Scientist: The binder covers a mostly helical surface of tRNA 2-thiouridine synthesizing protein A from Desulfonatronum, where hydrophobic side chains lie among charged ones.

The target sequence is: MEILTMETRTMQETHPSEWEFDEEFDGGEETCGRVIINLYTYLLPMPPGTKVLLISKDPAAHIEFPAWCRMTKNTLLDKRHPYYLIEYKPELKKE

The starting design, a 93-residue minibinder, is: SREKLVDEKLNLIMSTPMPNEARAALIYLITQIIFLLMKAKREGMSKKAKRKFRKAVRRVLKEVEKELKKFKNKKEYIRVARTIANAAIDYIN

Predicted structure:
Amino acid sequence: MEILTMETRTMQETHPSEWEFDEEFDGGEETCGRVIINLYTYLLPMPPGTKVLLISKDPAAHIEFPAWCRMTKNTLLDKRHPYYLIEYKPELKKE
Amino acid sequence: SREKLVDEKLNLIMSTPMPNEARAALIYLITQIIFLLMKAKREGMSKKAKRKFRKAVRRVLKEVEKELKKFKNKKEYIRVARTIANAAIDYIN
Repeated sequence: MEILTMETRTMQETHPSEWEFDEEFDGGEETCGRVIINLYTYLLPMPPGTKVLLISKDPAAHIEFPAWCRMTKNTLLDKRHPYYLIEYKPELKKE
Repeated sequence: SREKLVDEKLNLIMSTPMPNEARAALIYLITQIIFLLMKAKREGMSKKAKRKFRKAVRRVLKEVEKELKKFKNKKEYIRVARTIANAAIDYIN
């Protein structure tokens, strides 16, 4: 039995198909600050270079998330709200 | 608890009117405090680990203050940053 292909019918409601990622993190409609804190906690045990698809519907995400990425040195590879593609890079600085 | 500290300081940030980019810098401070608390816990919360924690929090605070200086209402945002850092320092003592 062939499975109906849904990808062509919903691609306008999903992230760009060329994005490659290892993990998905759905922040939903939570405020961007809460999403960032939860995402950071989730990423702490992950290996360097882990690519994460973040989903955040908070209207502030398109400003706050890129700014946070700049400070943490994580690479924001691409964004198309509510989707954000991040490469996790662990902190290297001594405290 | 760590969760209560984080929740209280996130609420402080969200209840203070500020540009989104300033908010992001303050959220960065919280994430670094979470990381530093984890490190101190891994080191057994010894007196040495707590001293390293306090020094590192002050260093991150200076980094955040530098980012906040570009805003017109910078004094208010820096005051919030210092409140967050001091709460973390009080928490580990």

How do they meet?

Colleague: All the structures and outcomes here come from a structural model, so they are plausible predictions that no measurement has verified. The binder's first helix lies against target Thr31, Gly33, Arg34 and Ile37. Its second runs from target Ile63 and Glu64, past Trp68 and Met71, to Tyr40 and Leu44. Its third touches target Met71. Each mutant is made from the running best, initially the starting design, and compared with it.

Scientist: Take binder replacements Thr16→Gln, Arg23→Lys and Glu67→Gln.

Colleague: The calculation strongly disfavors them, and cannot place the binder reliably. Originally, Arg23 forms a salt bridge with target Glu64, Glu67 rests on target Met71, and Thr16 sits in a loop without a lasting contact. Lysine keeps the charge but lacks arginine's broad hydrogen-bonding head, which may matter, though the cause is unresolved.

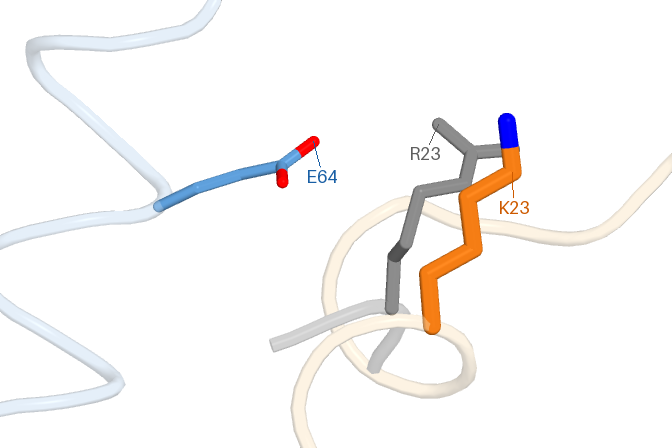
Arg23→Lys beside target Glu64, with the old side chain gray, the new one orange and target residues blue. Each close-up shows one of several predicted models, with close polar atoms joined by dashes; only those that persist from model to model count as bonds in the text.

Scientist: What about Phe35→Ala, Lys39→Arg and Glu43→Gln, in the second helix?

Colleague: They are predicted to be neutral and are not kept. Ala35 retains phenylalanine's contact with target Tyr40 and adds Leu44 and Leu92. Unlike the lysine, Arg39 engages the target, touching Leu92 and hydrogen-bonding to the Lys93 backbone. Gln43 only grazes target Glu95. The extra contacts bring no clear gain.

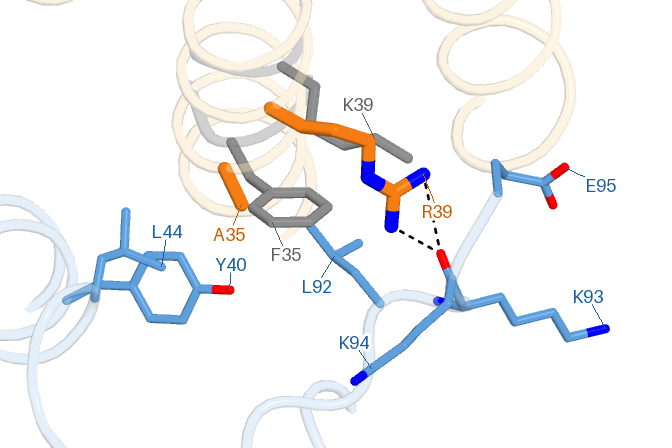
Phe35→Ala and Lys39→Arg with target Tyr40, Leu44, Leu92 and Lys93.

Scientist: And Ala24→Arg, Ile27→His and Ala56→Lys?

Colleague: Predicted affinity decreases sharply, and no dependable arrangement emerges. Ala24 normally fits against target Glu64 and Ala67, and Ile27 against target Gly33 and Ile36, while Ala56 has no regular partner. A long arginine or polar histidine may fit poorly in such close quarters.

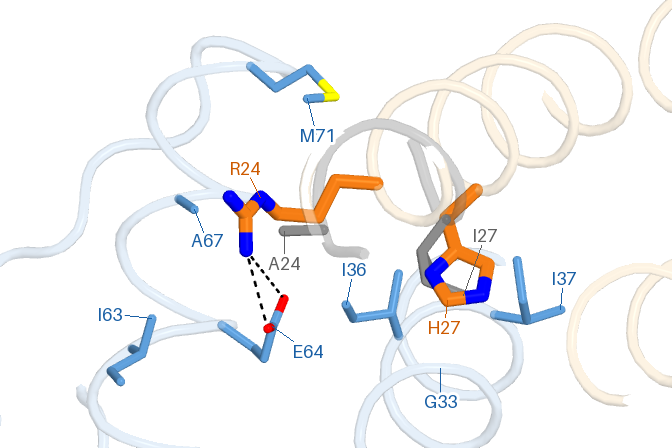
Ala24→Arg and Ile27→His near target Gly33, Ile36, Glu64 and Ala67.

Scientist: How do Asn20→His, Gln32→Met and Met38→His fare?

Colleague: The modelled interface improves, making this the running best. His20 keeps asparagine's contacts with target Ile63 and Glu64, reaches Ala60 and hydrogen-bonds to Glu64. Met32 remains peripheral, and His38 takes over methionine's contact with target Leu44. A ring offering both surface and a hydrogen bond plausibly suits position 20, but the credit belongs to the group.

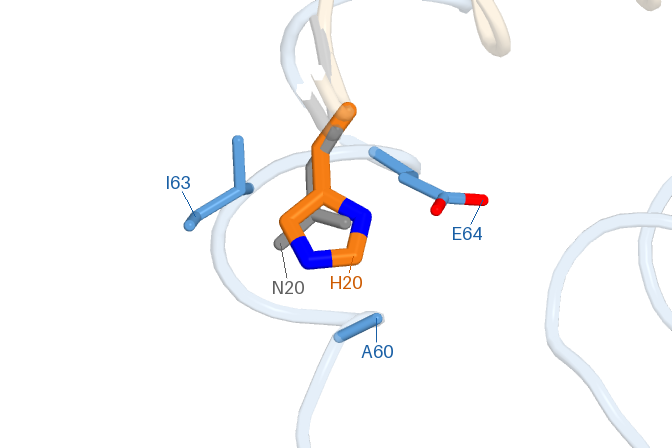
Asn20→His with target Ala60, Ile63 and Glu64.

Scientist: Next, Leu10→Glu and Glu21→Gly.

Colleague: These are expected to hurt badly. Leu10, in the first helix, covers target Gly33, Arg34 and Ile37. Glutamate loses Gly33 but gains a salt bridge and a backbone hydrogen bond with Arg34. Gly21 gives up a faint contact with target Ile63. Burying a charge beside Ile37 may be costly, and glycine may loosen the second helix.

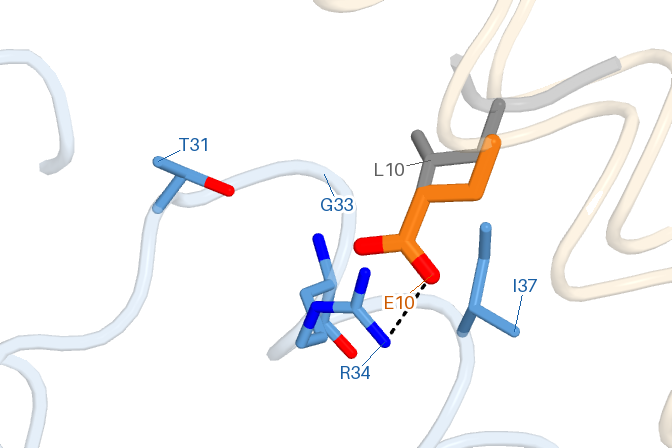
Leu10→Glu with target Gly33, Arg34 and Ile37.

Scientist: What happens with Val6→Ser, Leu10→Lys and Arg23→Lys?

Colleague: The modelled interface deteriorates severely. Ser6 loses valine's contact with target Ile37. Lys10 puts a positive charge near target Arg34, whose salt bridge with binder Asp7 disappears. Lys23 hardly reaches target Glu64. Repulsion and lost contacts could both contribute.

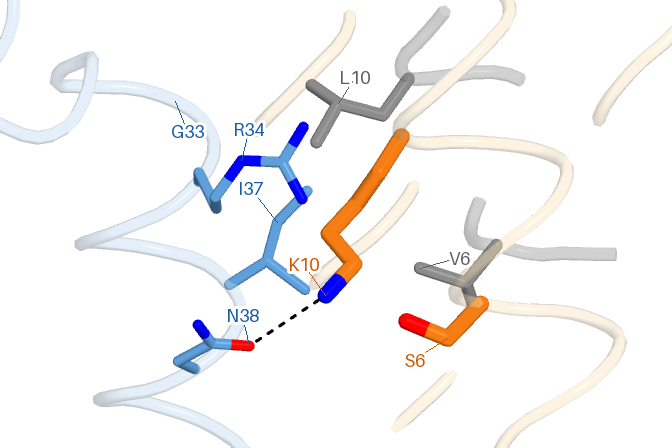
Leu10→Lys and Val6→Ser near target Gly33, Arg34 and Ile37.

Scientist: Consider Met14→Phe and Tyr28→Trp.

Colleague: The pair is predicted to be strongly deleterious. Phe14 keeps methionine's contact with target Thr31 and adds Gly33, while Trp28 lies against target Met71 and Thr72 as tyrosine does. Elsewhere, binder Val6 leaves target Ile37 and binder Ala24 leaves target Glu64, suggesting that the larger rings shift the binder.

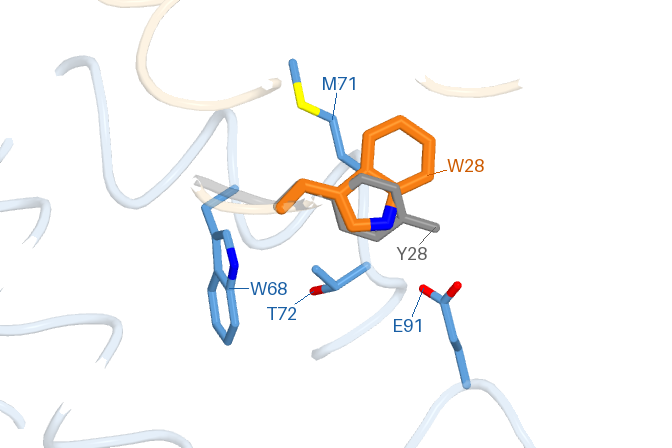
Tyr28→Trp with target Trp68, Met71 and Thr72.

Scientist: And Leu10→Tyr, His20→Pro and Thr31→Met?

Colleague: A large drop in affinity is predicted. Tyr10 keeps leucine's partners and adds hydrogen bonds to target Thr31 and the Arg34 backbone, but Pro20 surrenders nearly all of histidine's contacts. Binder Met31 spreads onto target Ile36 and Ile37 while forfeiting threonine's hydrogen bond to Trp68. Binder Arg23 and Ala24 also slip off target Glu64, so the losses may outweigh the gains.

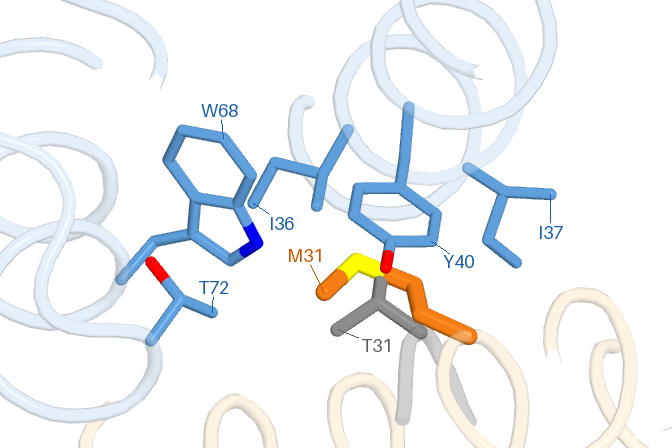
Binder Thr31→Met among target Ile36, Ile37, Tyr40 and Trp68.

Scientist: What of Val6→Phe, Leu10→Val and Glu67→Asn?

Colleague: This mutant is heavily disfavored by the calculation. Phe6 loses target Ile37 despite its size, and the shorter Val10 misses target Gly33. Asn67 still touches target Met71. Hydrophobicity alone seems insufficient in the first helix, where shape probably matters too.

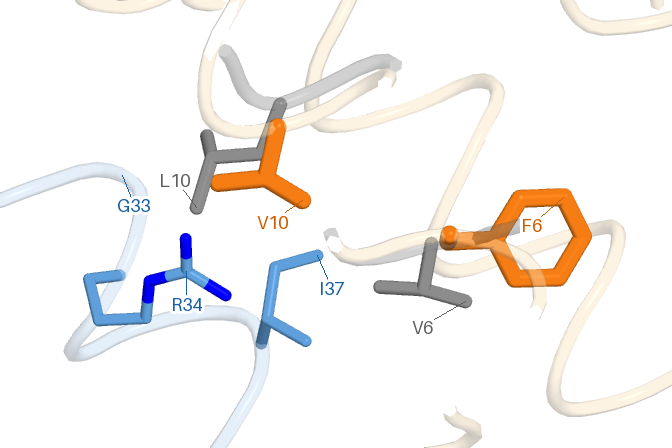
Leu10→Val and Val6→Phe near target Gly33, Arg34 and Ile37.

Scientist: Now Met32→Gln and Glu63→Lys.

Colleague: Predicted affinity is essentially unchanged, so the running best stands. Gln32 is as peripheral as the methionine. In the third helix, Glu63 only brushes target Met71, whereas Lys63 hydrogen-bonds to its backbone, as an amine can to a carbonyl. Binder Ala24 also gains target Trp68, without an overall benefit.

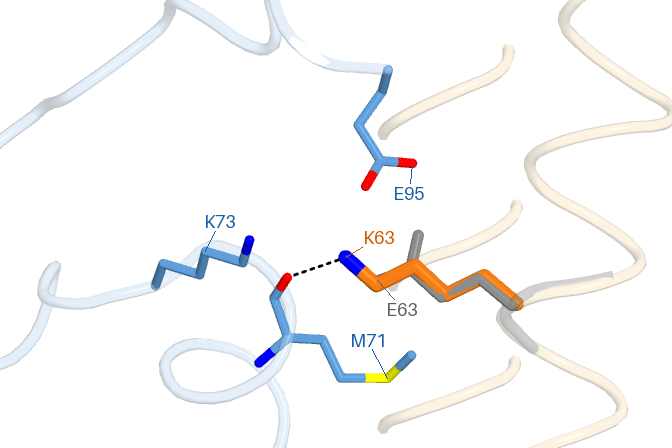
Glu63→Lys near target Met71 and Lys73.

Scientist: How about Lys39→Glu with Glu63→Lys?

Colleague: That is predicted to be beneficial and becomes the running best. Lys63 again bonds to the target Met71 backbone, and binder Ala24 again meets target Trp68. This time binder Met32 is present and settles against target Glu91. Neither residue at position 39 holds a contact, so the difference from the previous mutant could reflect Met32, an indirect effect of Glu39, or both.

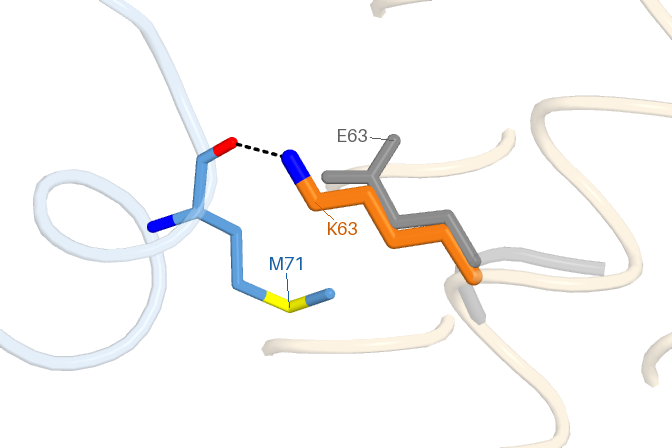
Glu63→Lys beside target Met71.

Scientist: Then Arg23→Gln, Met32→Lys and Lys63→Leu?

Colleague: They are expected to hurt considerably. Lys32 turns methionine's contact with target Glu91 into a salt bridge, but Gln23 cannot keep the one with target Glu64. Leu63 loses the backbone hydrogen bond, and binder Ala24 parts from target Glu64 and Trp68. A new ion pair at the edge apparently cannot compensate.

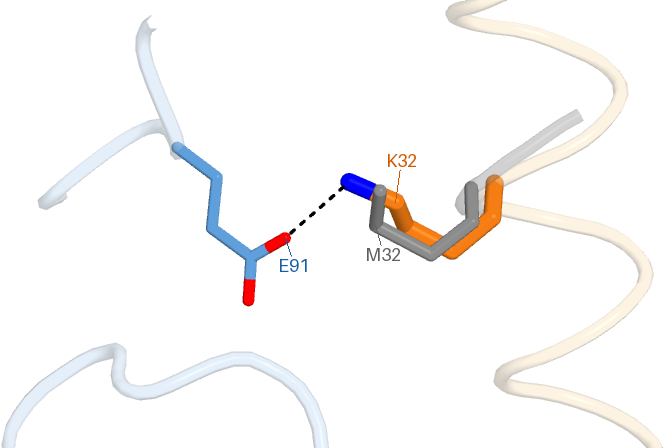
Met32→Lys beside target Glu91.

Scientist: What follows from Arg23→Met, Ile34→Val and Arg42→Gln?

Colleague: The modelled interface deteriorates greatly. Uncharged Met23 scarcely touches target Glu64. Val34 sheds isoleucine's light contacts with target Ile37 and Tyr40, and Gln42 loses a faint one with target Lys94. Binder Thr31 also loses its hydrogen bond to target Trp68. The missing polar anchors are a plausible cause.

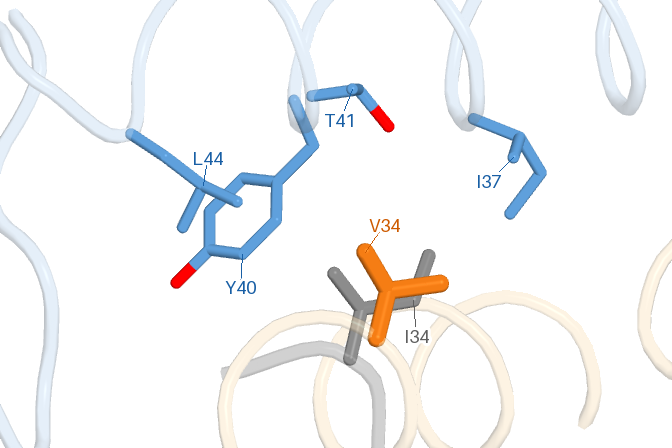
Ile34→Val near target Ile37, Tyr40, Thr41 and Leu44.

Scientist: And Asp7→Lys, Met32→Asn and Glu67→Tyr?

Colleague: The calculation disfavors these by a wide margin. Reversing the charge at position 7 removes the salt bridge with target Arg34, which may be the main cost. The shorter Asn32 only skims target Glu91, while Tyr67 keeps glutamate's contact with target Met71.

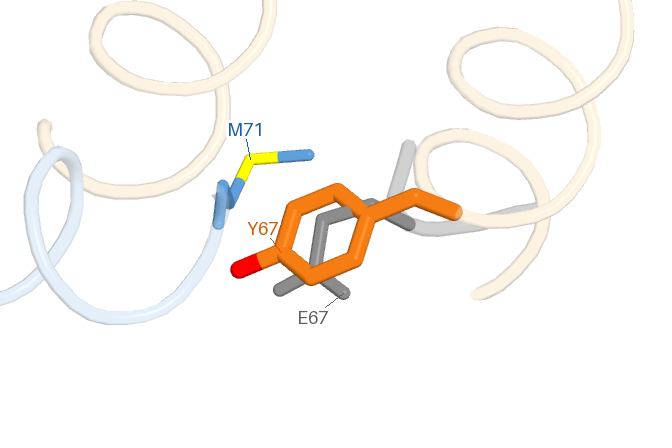
Glu67→Tyr beside target Met71.

Scientist: Take Glu21→Gln, Ile27→Val and Tyr28→Trp.

Colleague: Predicted affinity falls steeply. Gln21 loses the salt bridge that glutamate makes with target Arg70 in the running best. Val27 retains target Gly33 and Ile36. Trp28 adds target Trp68 and a hydrogen bond to the Met71 backbone, but binder Lys63 and Thr31 lose their bonds to Met71 and Trp68, respectively. The bulkier ring may disturb its neighbors.

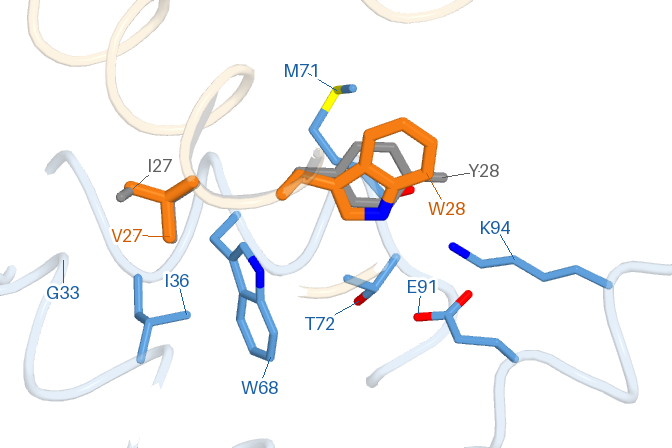
Tyr28→Trp and Ile27→Val with target Gly33, Ile36, Trp68, Met71 and Thr72.

Scientist: What about Arg23→Thr, Lys63→Arg and Glu67→Asp?

Colleague: They are predicted to be deleterious, though not drastically. Arg63 preserves the backbone hydrogen bond to target Met71 and lies against that residue, as does Asp67. Thr23 touches target Glu64 without a salt bridge, the most visible loss and a possible explanation.

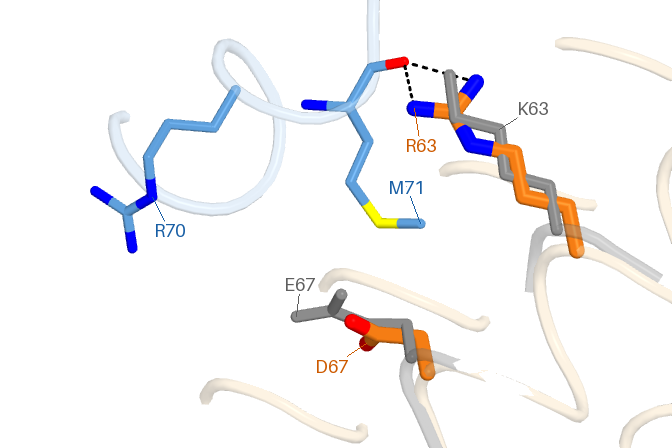
Lys63→Arg and Glu67→Asp near target Arg70 and Met71.

Scientist: And Asp7→Tyr, Leu10→Trp and Phe35→Met?

Colleague: These are expected to hurt substantially. Tyr7 trades the salt bridge with target Arg34 for packing and a hydrogen bond to target Asn38. Trp10 extends leucine's reach to target Thr31. Met35 moves from target Tyr40 and Glu91 to Leu44 and Leu92. Extra bulk seems a poor substitute for the original fit and charge pairing.

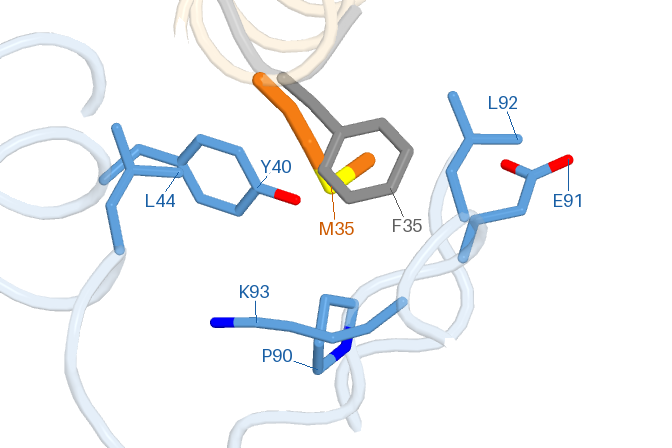
Phe35→Met near target Tyr40, Leu44, Glu91 and Leu92.

Scientist: How do Met14→Leu, Phe35→Ala and Glu39→Arg fare?

Colleague: The calculation favors them, and they join the running best. Leu14 touches target Thr31 more lightly than methionine does. Ala35 keeps target Tyr40 and exchanges Glu91 for Leu92, which binder Arg39 and Leu36 now also contact. Removing the ring may let this target loop approach. However, Ala35 and Arg39 also appear in an earlier neutral mutant, so any benefit may depend on the other replacements.

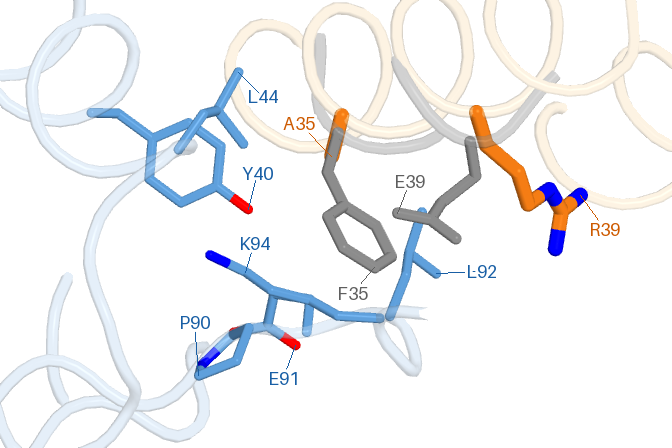
Phe35→Ala and Glu39→Arg with target Tyr40, Glu91 and Leu92.

Scientist: Which design is best overall?

Colleague: That last mutant, which is confidently modelled and predicted to bind far better than the start. Relative to the starting design, it carries Met14→Leu, Asn20→His, Gln32→Met, Phe35→Ala, Met38→His, Lys39→Arg and Glu63→Lys.

Its sequence is: SREKLVDEKLNLILSTPMPHEARAALIYLITMIIALLHRAKREGMSKKAKRKFRKAVRRVLKKVEKELKKFKNKKEYIRVARTIANAAIDYIN

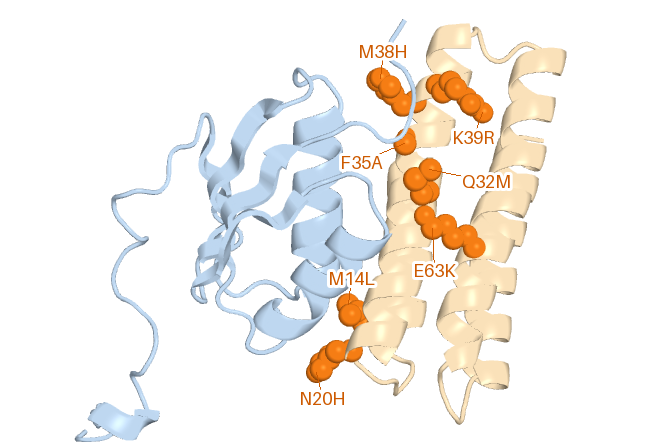
The whole final complex, with the target pale blue, the binder pale orange and side chains that differ from the start as orange spheres.

Scientist: So what does this target want from a binder?

Colleague: Since the replacements come in groups, individual preferences are inferences. The predictions favor aliphatic side chains at binder positions 6, 10, 27 and 30 around target Ile37, with Asp7 pairing with target Arg34. Near target Glu64, they favor hydrogen-bonding His20, small Ala24 and Arg23, although the final model shows that arginine in contact without its salt bridge. Binder Thr31 offers a hydrogen bond to target Trp68, Tyr28 covers target Met71, and Lys63 bonds to that residue's backbone. At the edge, binder Met32 meets target Glu91, while small Ala35 and long Arg39 meet target Leu92.

The predictions disfavor mutants that put a charge or a different shape at binder position 10, remove the acid at 7, replace Arg23, or enlarge positions 24 and 28. They give little reason to add a contact at the expense of those already in place.